Side-chain swaps in a minibinder against a GRAM domain-containing protein

The binder covers a surface of strands and loops, edged by a helix, on a GRAM domain-containing protein from Shewanella mangrovi. All structures and outcomes here are computed predictions, not laboratory measurements.

Target sequence: MNMELRDGEKIVKEGPANLQRGIEAVGGKLFLTTQRLVFTSHKFNVQTGSTNIEVKNIQSCQPRWTKFLGVIPLIPNSLAVLATDGKEYCFVLYGREKWAAEIEAQKNA

Starting binder, 76 residues: SEEEMLMKVAKLAAKLIRKRFGLEGLEEEDEDDEELEGVDEEEFLEYFNDLTDLVLNGDPKKTYKELSKELAKLEQ

Co-folded model of the target and the binder:
Amino acid sequence: MNMELRDGEKIVKEGPANLQRGIEAVGGKLFLTTQRLVFTSHKFNVQTGSTNIEVKNIQSCQPRWTKFLGVIPLIPNSLAVLATDGKEYCFVLYGREKWAAEIEAQKNA
Amino acid sequence: SEEEMLMKVAKLAAKLIRKRFGLEGLEEEDEDDEELEGVDEEEFLEYFNDLTDLVLNGDPKKTYKELSKELAKLEQ
């Protein structure tokens, strides 16, 4: 039902979000735990599964304008999470300042 | 061209999203999400995804007409 937690791992924040990949967006839920940022898709898709980012591997969080089809500005409700390996995950979500603050808190815990 | 029509439909869809949720006053230089207060988060995400699918998978001329009617309803 919920995501599977590791030993000693606790959920700190959760909420609905889209993960934007170019022109497509995938609807799901975003979880921040004491160890990870985890996105789980609503759709059944073997290849899209869950996306896991260790909090220790999060370099930065940057606000972004959400763009329809990746090109047309809509509203300022995206958060770009840059991982230390250079990958960037763009989440469309509500309350991005609170998400960023909590992610930073877990990185430094 | 097909590319021009697709972009035309996409711009209309984006305008409709902003109008539907009362967000027309936001400009790209705004970085705060304070103006999003009162927007149903799940409703926005669902509508965003529904329109994305419609634009990408629908017939562009038919979609343009459909979205134009929806926009007209919102403008009265």

The binder meets this surface with two helices and the long loop between them. Each design makes one swap in the running best, initially the starting binder.

1. The swap p.Leu51Ile changes a second-helix residue that rests against target Phe68. It is predicted to leave the binder about as potent as the running best. Isoleucine keeps the contact, suggesting that either branched shape suits the ring. Leucine stays.

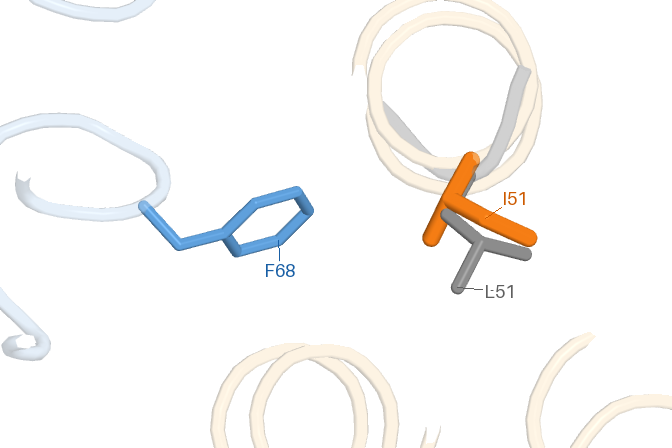
The p.Leu51Ile swap beside target Phe68, with the old side chain gray, the new one orange and target residues blue. Each close-up shows one of several predicted models, with close polar atoms joined by dashes; a bond that most other predictions lack is treated as absent in the text.

2. In the loop, p.Glu28Lys replaces a residue that lies against target Pro73 and hydrogen-bonds through its backbone to target Trp65. This variant is predicted to bind less tightly than the running best. Lysine keeps the bond but leaves Pro73, while binder Arg18 shifts its hydrogen bond from the backbone of target Leu74 to that of Pro73. The charge reversal may unsettle the loop, and glutamate stays.

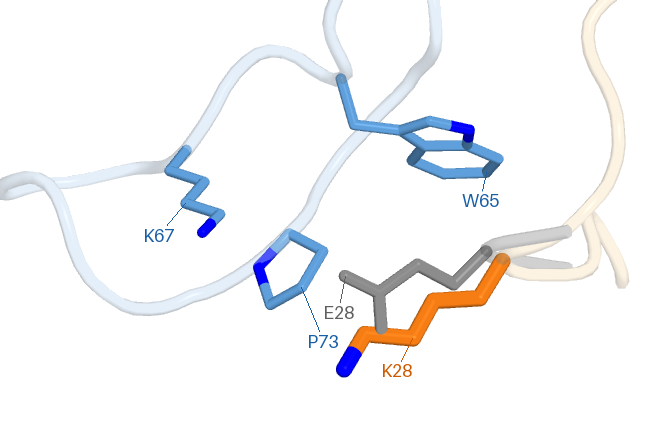
The p.Glu28Lys swap with target Trp65, Lys67 and Pro73.

3. Under p.Phe44Tyr, which adds a hydroxyl to a second-helix ring touching target Ile75, the modelled interaction is disfavoured. No reliable binding arrangement emerges, so the cause is uncertain, though a polar group may fit poorly in this hydrophobic spot. The swap is dropped.

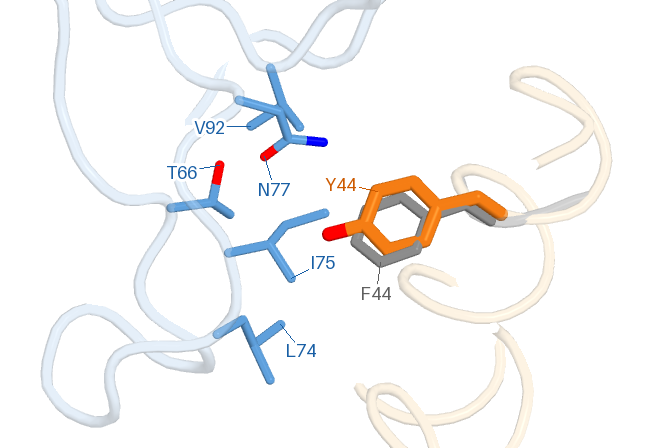
The p.Phe44Tyr swap with target Leu74, Ile75 and Val92.

4. The swap p.Ala14Ile enlarges a first-helix residue that touches target Ile72. It is expected to make the binder less potent. The complex cannot be placed with confidence, perhaps because the helix lies too close to the target for a bulky side chain. Alanine stays.

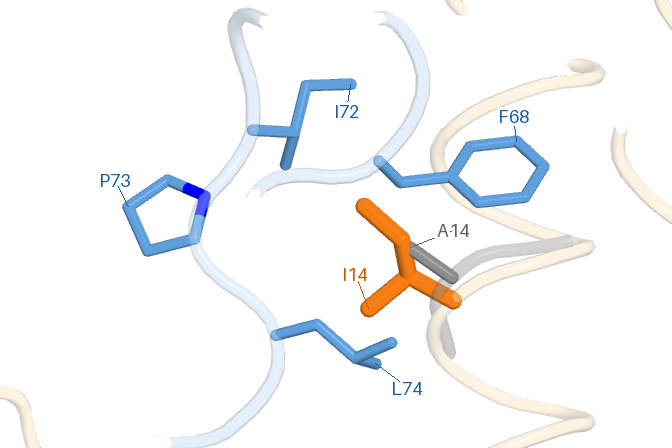
The p.Ala14Ile swap with target Phe68, Ile72 and Leu74.

5. The swap p.Glu37Asp shortens a loop residue with no lasting target contact. The variant is predicted to bind about as tightly as the running best. Aspartate keeps the charge and makes no stable contact either, which probably explains the tie. It is not adopted.

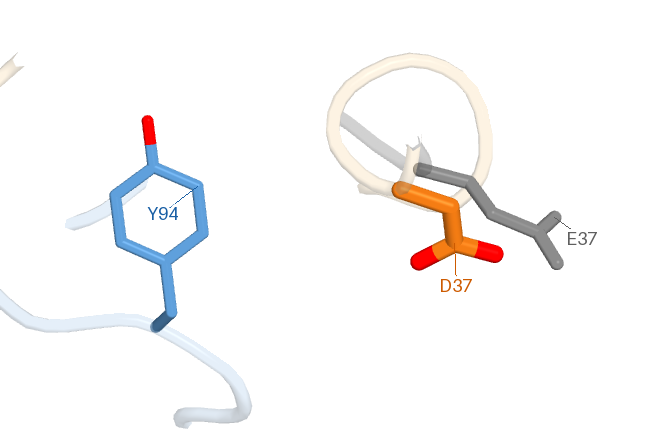
The p.Glu37Asp swap with target Tyr94.

6. Under p.Glu41Gln, which neutralises a second-helix residue lying against target Pro16 and Tyr94, the computed interaction is essentially unaffected. Glutamine stays on Tyr94 and hydrogen-bonds to the backbone of target Pro16 and Val92. These gains may be offset elsewhere: binder Ala10 leaves target Leu69, and binder Asp30 and Glu31 lose their backbone bonds to target Trp65 and Arg96. Glutamate stays.

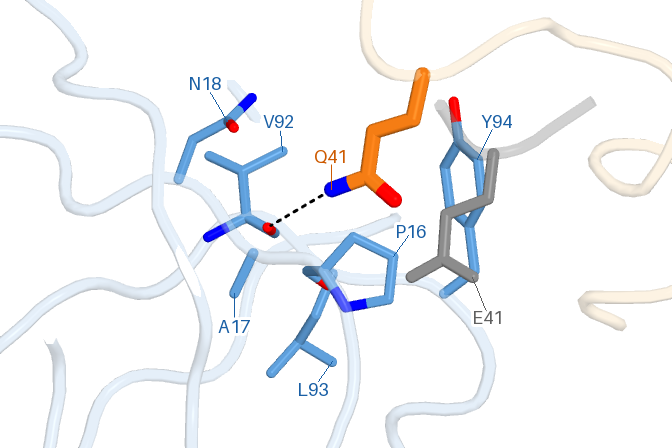
The p.Glu41Gln swap with target Pro16, Val92 and Tyr94.

7. The swap p.Val55Phe puts a ring in the second helix where valine touches target Phe68. It is predicted to lower the binder's potency. The resulting arrangement is too uncertain to read, but several binder residues already surround Phe68, so crowding is plausible. Valine stays.

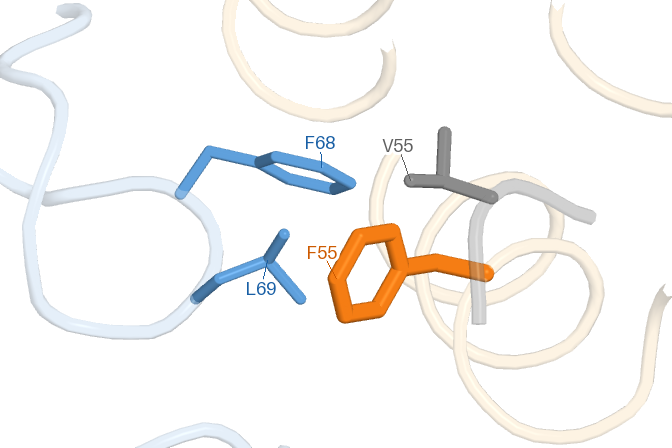
The p.Val55Phe swap with target Phe68 and Leu69.

8. The swap p.Asp33Glu lengthens a loop residue that sits near the like charge of target Glu97. The variant is predicted to bind more tightly than the running best. Glutamate lies against target Gly95 and Arg96 and hydrogen-bonds to their backbone, without the close approach to Glu97. The charge is unchanged, so the gain probably comes from reach: backbone amides at the start of a helix are good partners for a carboxylate. This design becomes the running best.

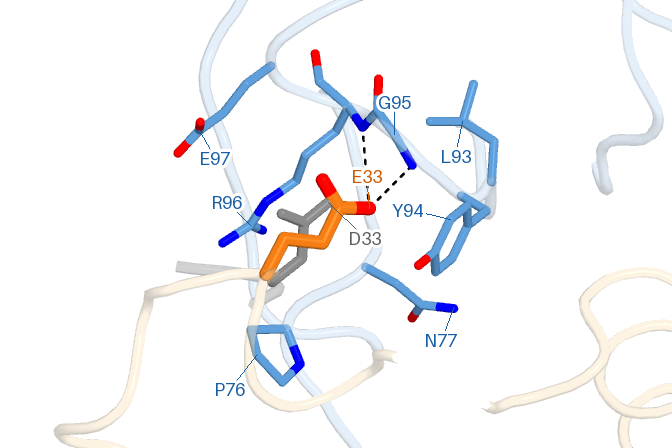
The p.Asp33Glu swap with target Gly95, Arg96 and Glu97.

9. Under p.Leu45Phe, which enlarges a second-helix residue seated on target Pro16, Ala17, Asn18 and Val92, the modelled interaction is disfavoured. The ring keeps Asn18 and Val92 but trades the others for target Ala25 and Thr66. Binder Leu26 leaves target Ile75, and the backbone bonds of binder Asp30 and Glu31 disappear, suggesting that the bulk displaces the binder. Leucine stays.

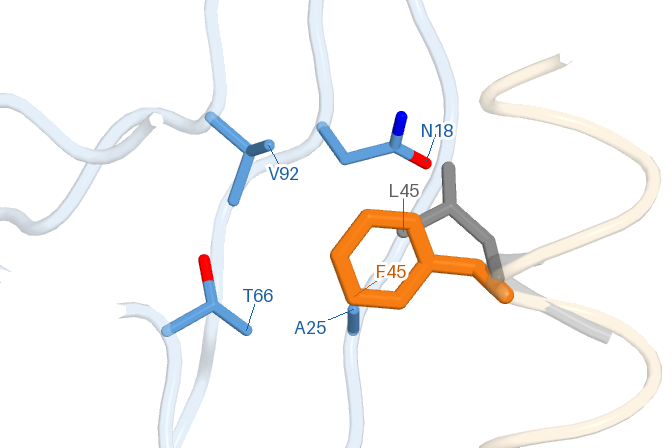
The p.Leu45Phe swap with target Asn18, Ala25, Thr66 and Val92, the old binder superimposed on the new pose.

10. The swap p.Leu56Arg adds a charge to a second-helix residue touching target Ile23 and Leu69. Predicted potency remains about the same. Arginine keeps both contacts and forms a salt bridge with target Glu24, while binder Ala14 loses a contact with target Phe68. An exposed salt bridge may gain little in competition with water. Leucine stays.

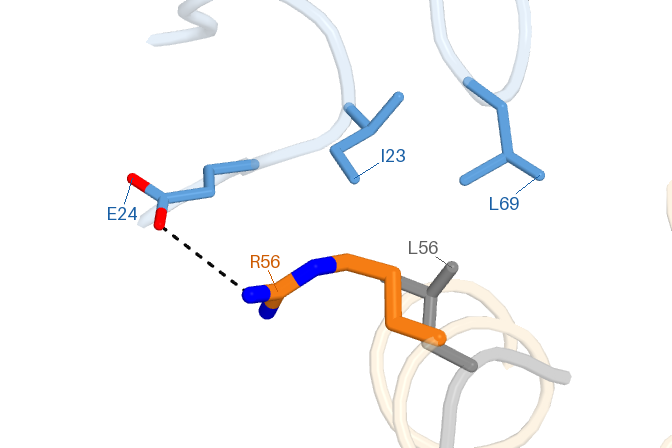
The p.Leu56Arg swap with target Ile23, Glu24 and Leu69.

11. The swap p.Glu28Pro stiffens the loop where glutamate now lies against both target Trp65 and Pro73. The variant is predicted to bind less tightly than the running best. Proline keeps the backbone bond to Trp65 but gives up the packing. Binder Leu26 picks up Trp65, while binder Glu33 stops resting on target Arg96, so a shift along the loop may be responsible. The swap is dropped.

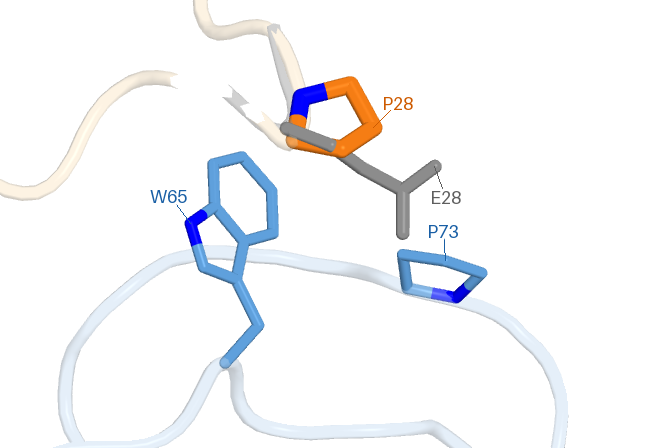
The p.Glu28Pro swap with target Trp65 and Pro73.

12. Under p.Asn49Val, which replaces a second-helix residue hydrogen-bonded to target Asn18, the computed interaction is favoured. Valine sits against target Asn18 and Ala25. Binder Phe48 gains target Gln20 and binder Leu56 gains target Glu24, although binder Glu41 leaves target Pro16. Nonpolar packing appears to seat the helix better than the hydrogen bond does. This design becomes the running best.

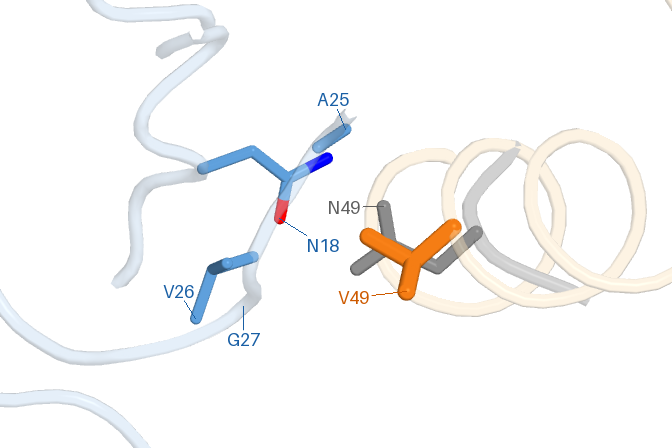
The p.Asn49Val swap with target Asn18 and Ala25.

13. The swap p.Leu51Ile returns in this new background, with leucine still against target Phe68. It is expected to leave potency about equal. Isoleucine again holds the contact, and binder Leu36 loses target Pro76 at no evident cost. The two isomers seem interchangeable here, and leucine stays.

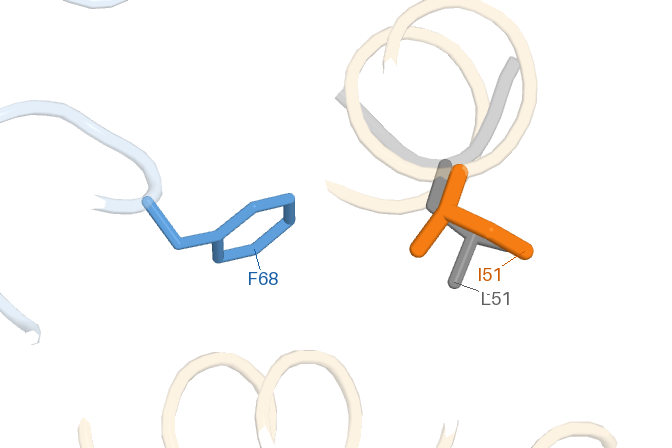
The p.Leu51Ile swap with target Phe68.

14. The swap p.Glu28Pro is also repeated, with glutamate still touching target Trp65 and Pro73. The variant is predicted to bind about as tightly as the running best. Proline again keeps only the backbone bond to Trp65, but binder Glu33 is undisturbed. The contrast with design 11 suggests that the cost depends on the rest of the interface. Glutamate stays.

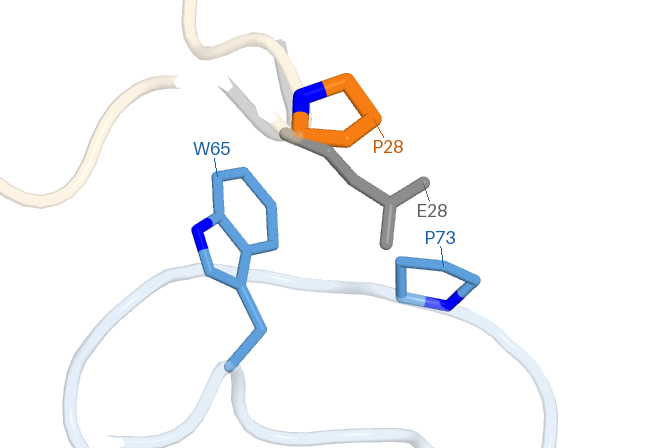
The p.Glu28Pro swap in the binder carrying Val49, with target Trp65 and Pro73.

15. Under p.Glu29Gly, which removes a loop side chain with no persistent target contact, the modelled interaction is favoured. Glycine only grazes target Trp65, binder Glu28 loses its backbone bond to that residue, and binder Leu36 leaves target Pro76 and Asn77. These contacts do not explain the gain; added flexibility or less charge in a very acidic loop might. This design becomes the running best.

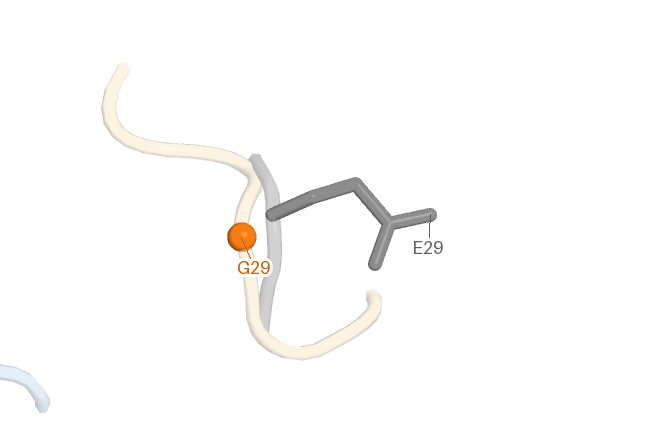
The p.Glu29Gly swap, with no target residue near enough to be drawn.

16. The swap p.Phe48Ala removes a second-helix ring nestled among target Gln20, Ala25, Thr66, Phe68 and Leu74. It is predicted to make the binder far less potent. Alanine merely brushes target Asn18 and Phe68, while binder Leu36 leaves target Tyr94 and binder Val49 leaves Asn18. The swap probably opens a cavity in the core of the interface, and it is dropped.

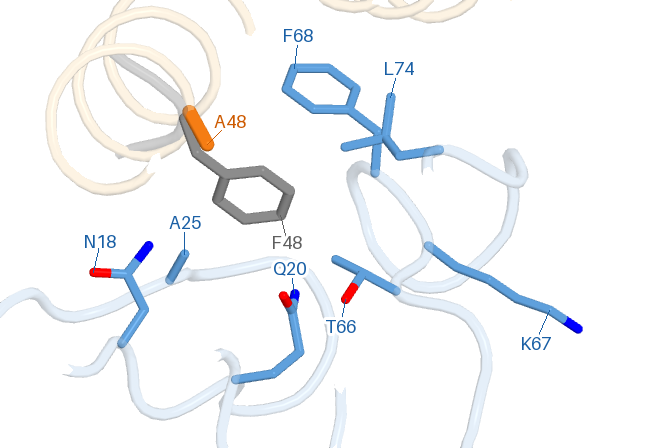
The p.Phe48Ala swap with target Gln20, Ala25, Thr66, Phe68 and Leu74.

17. The swap p.Glu42Pro changes a residue early in the second helix that touches target Pro16. The variant is predicted to bind far less tightly than the running best. Proline makes no stable contact, and the losses spread: binder Met7, Glu31 and Phe44 lose their packing on target Ile72, backbone bond to Arg96 and packing on Tyr94, respectively. Proline lacks an amide hydrogen and restricts the backbone, so it may distort the helix. Glutamate stays.

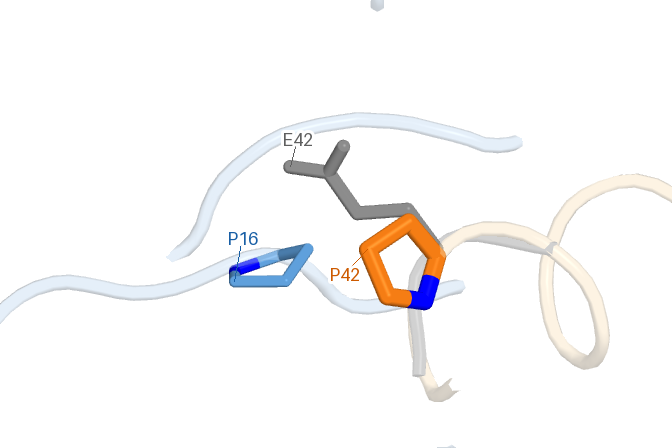
The p.Glu42Pro swap with target Pro16.

18. Under p.Asp30Glu, which lengthens a loop residue whose backbone hydrogen-bonds to target Trp65, the computed interaction is disfavoured. Glutamate loses that bond and only skims target Trp65 and Pro76. Binder Glu31 loses its backbone bond to target Arg96, and binder Phe44 and Val49 leave target Tyr94 and Asn18. The shorter aspartate may help shape the loop, and it stays.

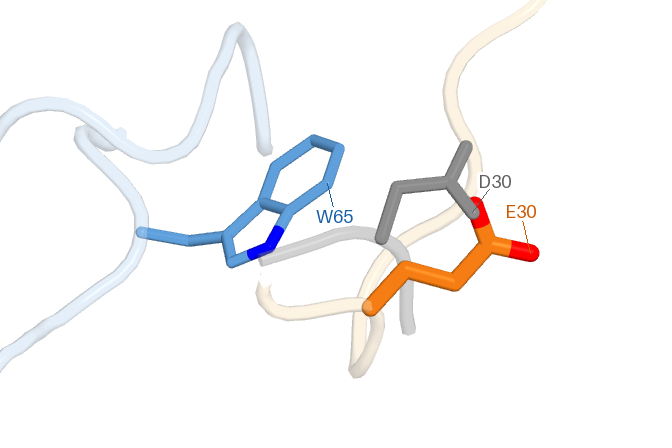
The p.Asp30Glu swap with target Trp65.

The overall best is design 15, p.Glu29Gly/p.Asp33Glu/p.Asn49Val. It has a confidently modelled interface and is predicted to bind far better than the starting binder.

Final binder: SEEEMLMKVAKLAAKLIRKRFGLEGLEEGDEDEEELEGVDEEEFLEYFVDLTDLVLNGDPKKTYKELSKELAKLEQ

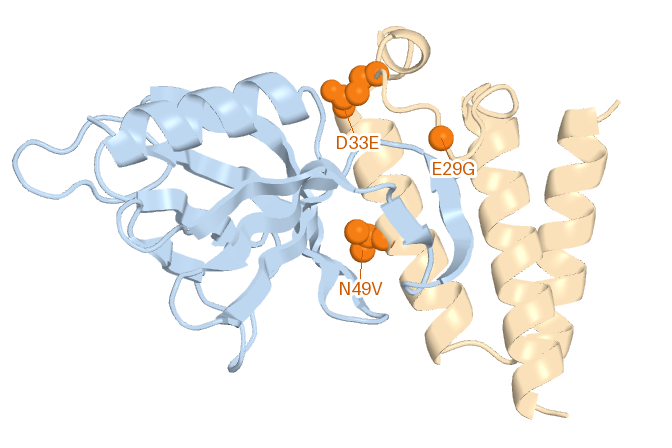
The whole final complex, with the target pale blue, the binder pale orange and the side chains that differ from the start as orange spheres.

Against this target, the predictions favour a closely fitted hydrophobic core. Binder position 48 needs a large side chain such as phenylalanine between target Ala25, Thr66, Phe68 and Leu74. Around it, the binder does best with alanine at 14, phenylalanine at 44, leucine at 45, and valine at 49 and 55. Position 51 accepts leucine or isoleucine, and positions 37, 41 and 56 tolerate the swaps tried without gain.

In the binder's loop, the predictions favour glutamate at 33 to reach the backbone of target Gly95 and Arg96, aspartate at 30 beside target Trp65, and glycine at 29. They argue against extra bulk at 14, 45 or 55, a hydroxyl on the ring at 44, loss of the ring at 48, proline at 42 and lysine at 28, where proline is at best neutral.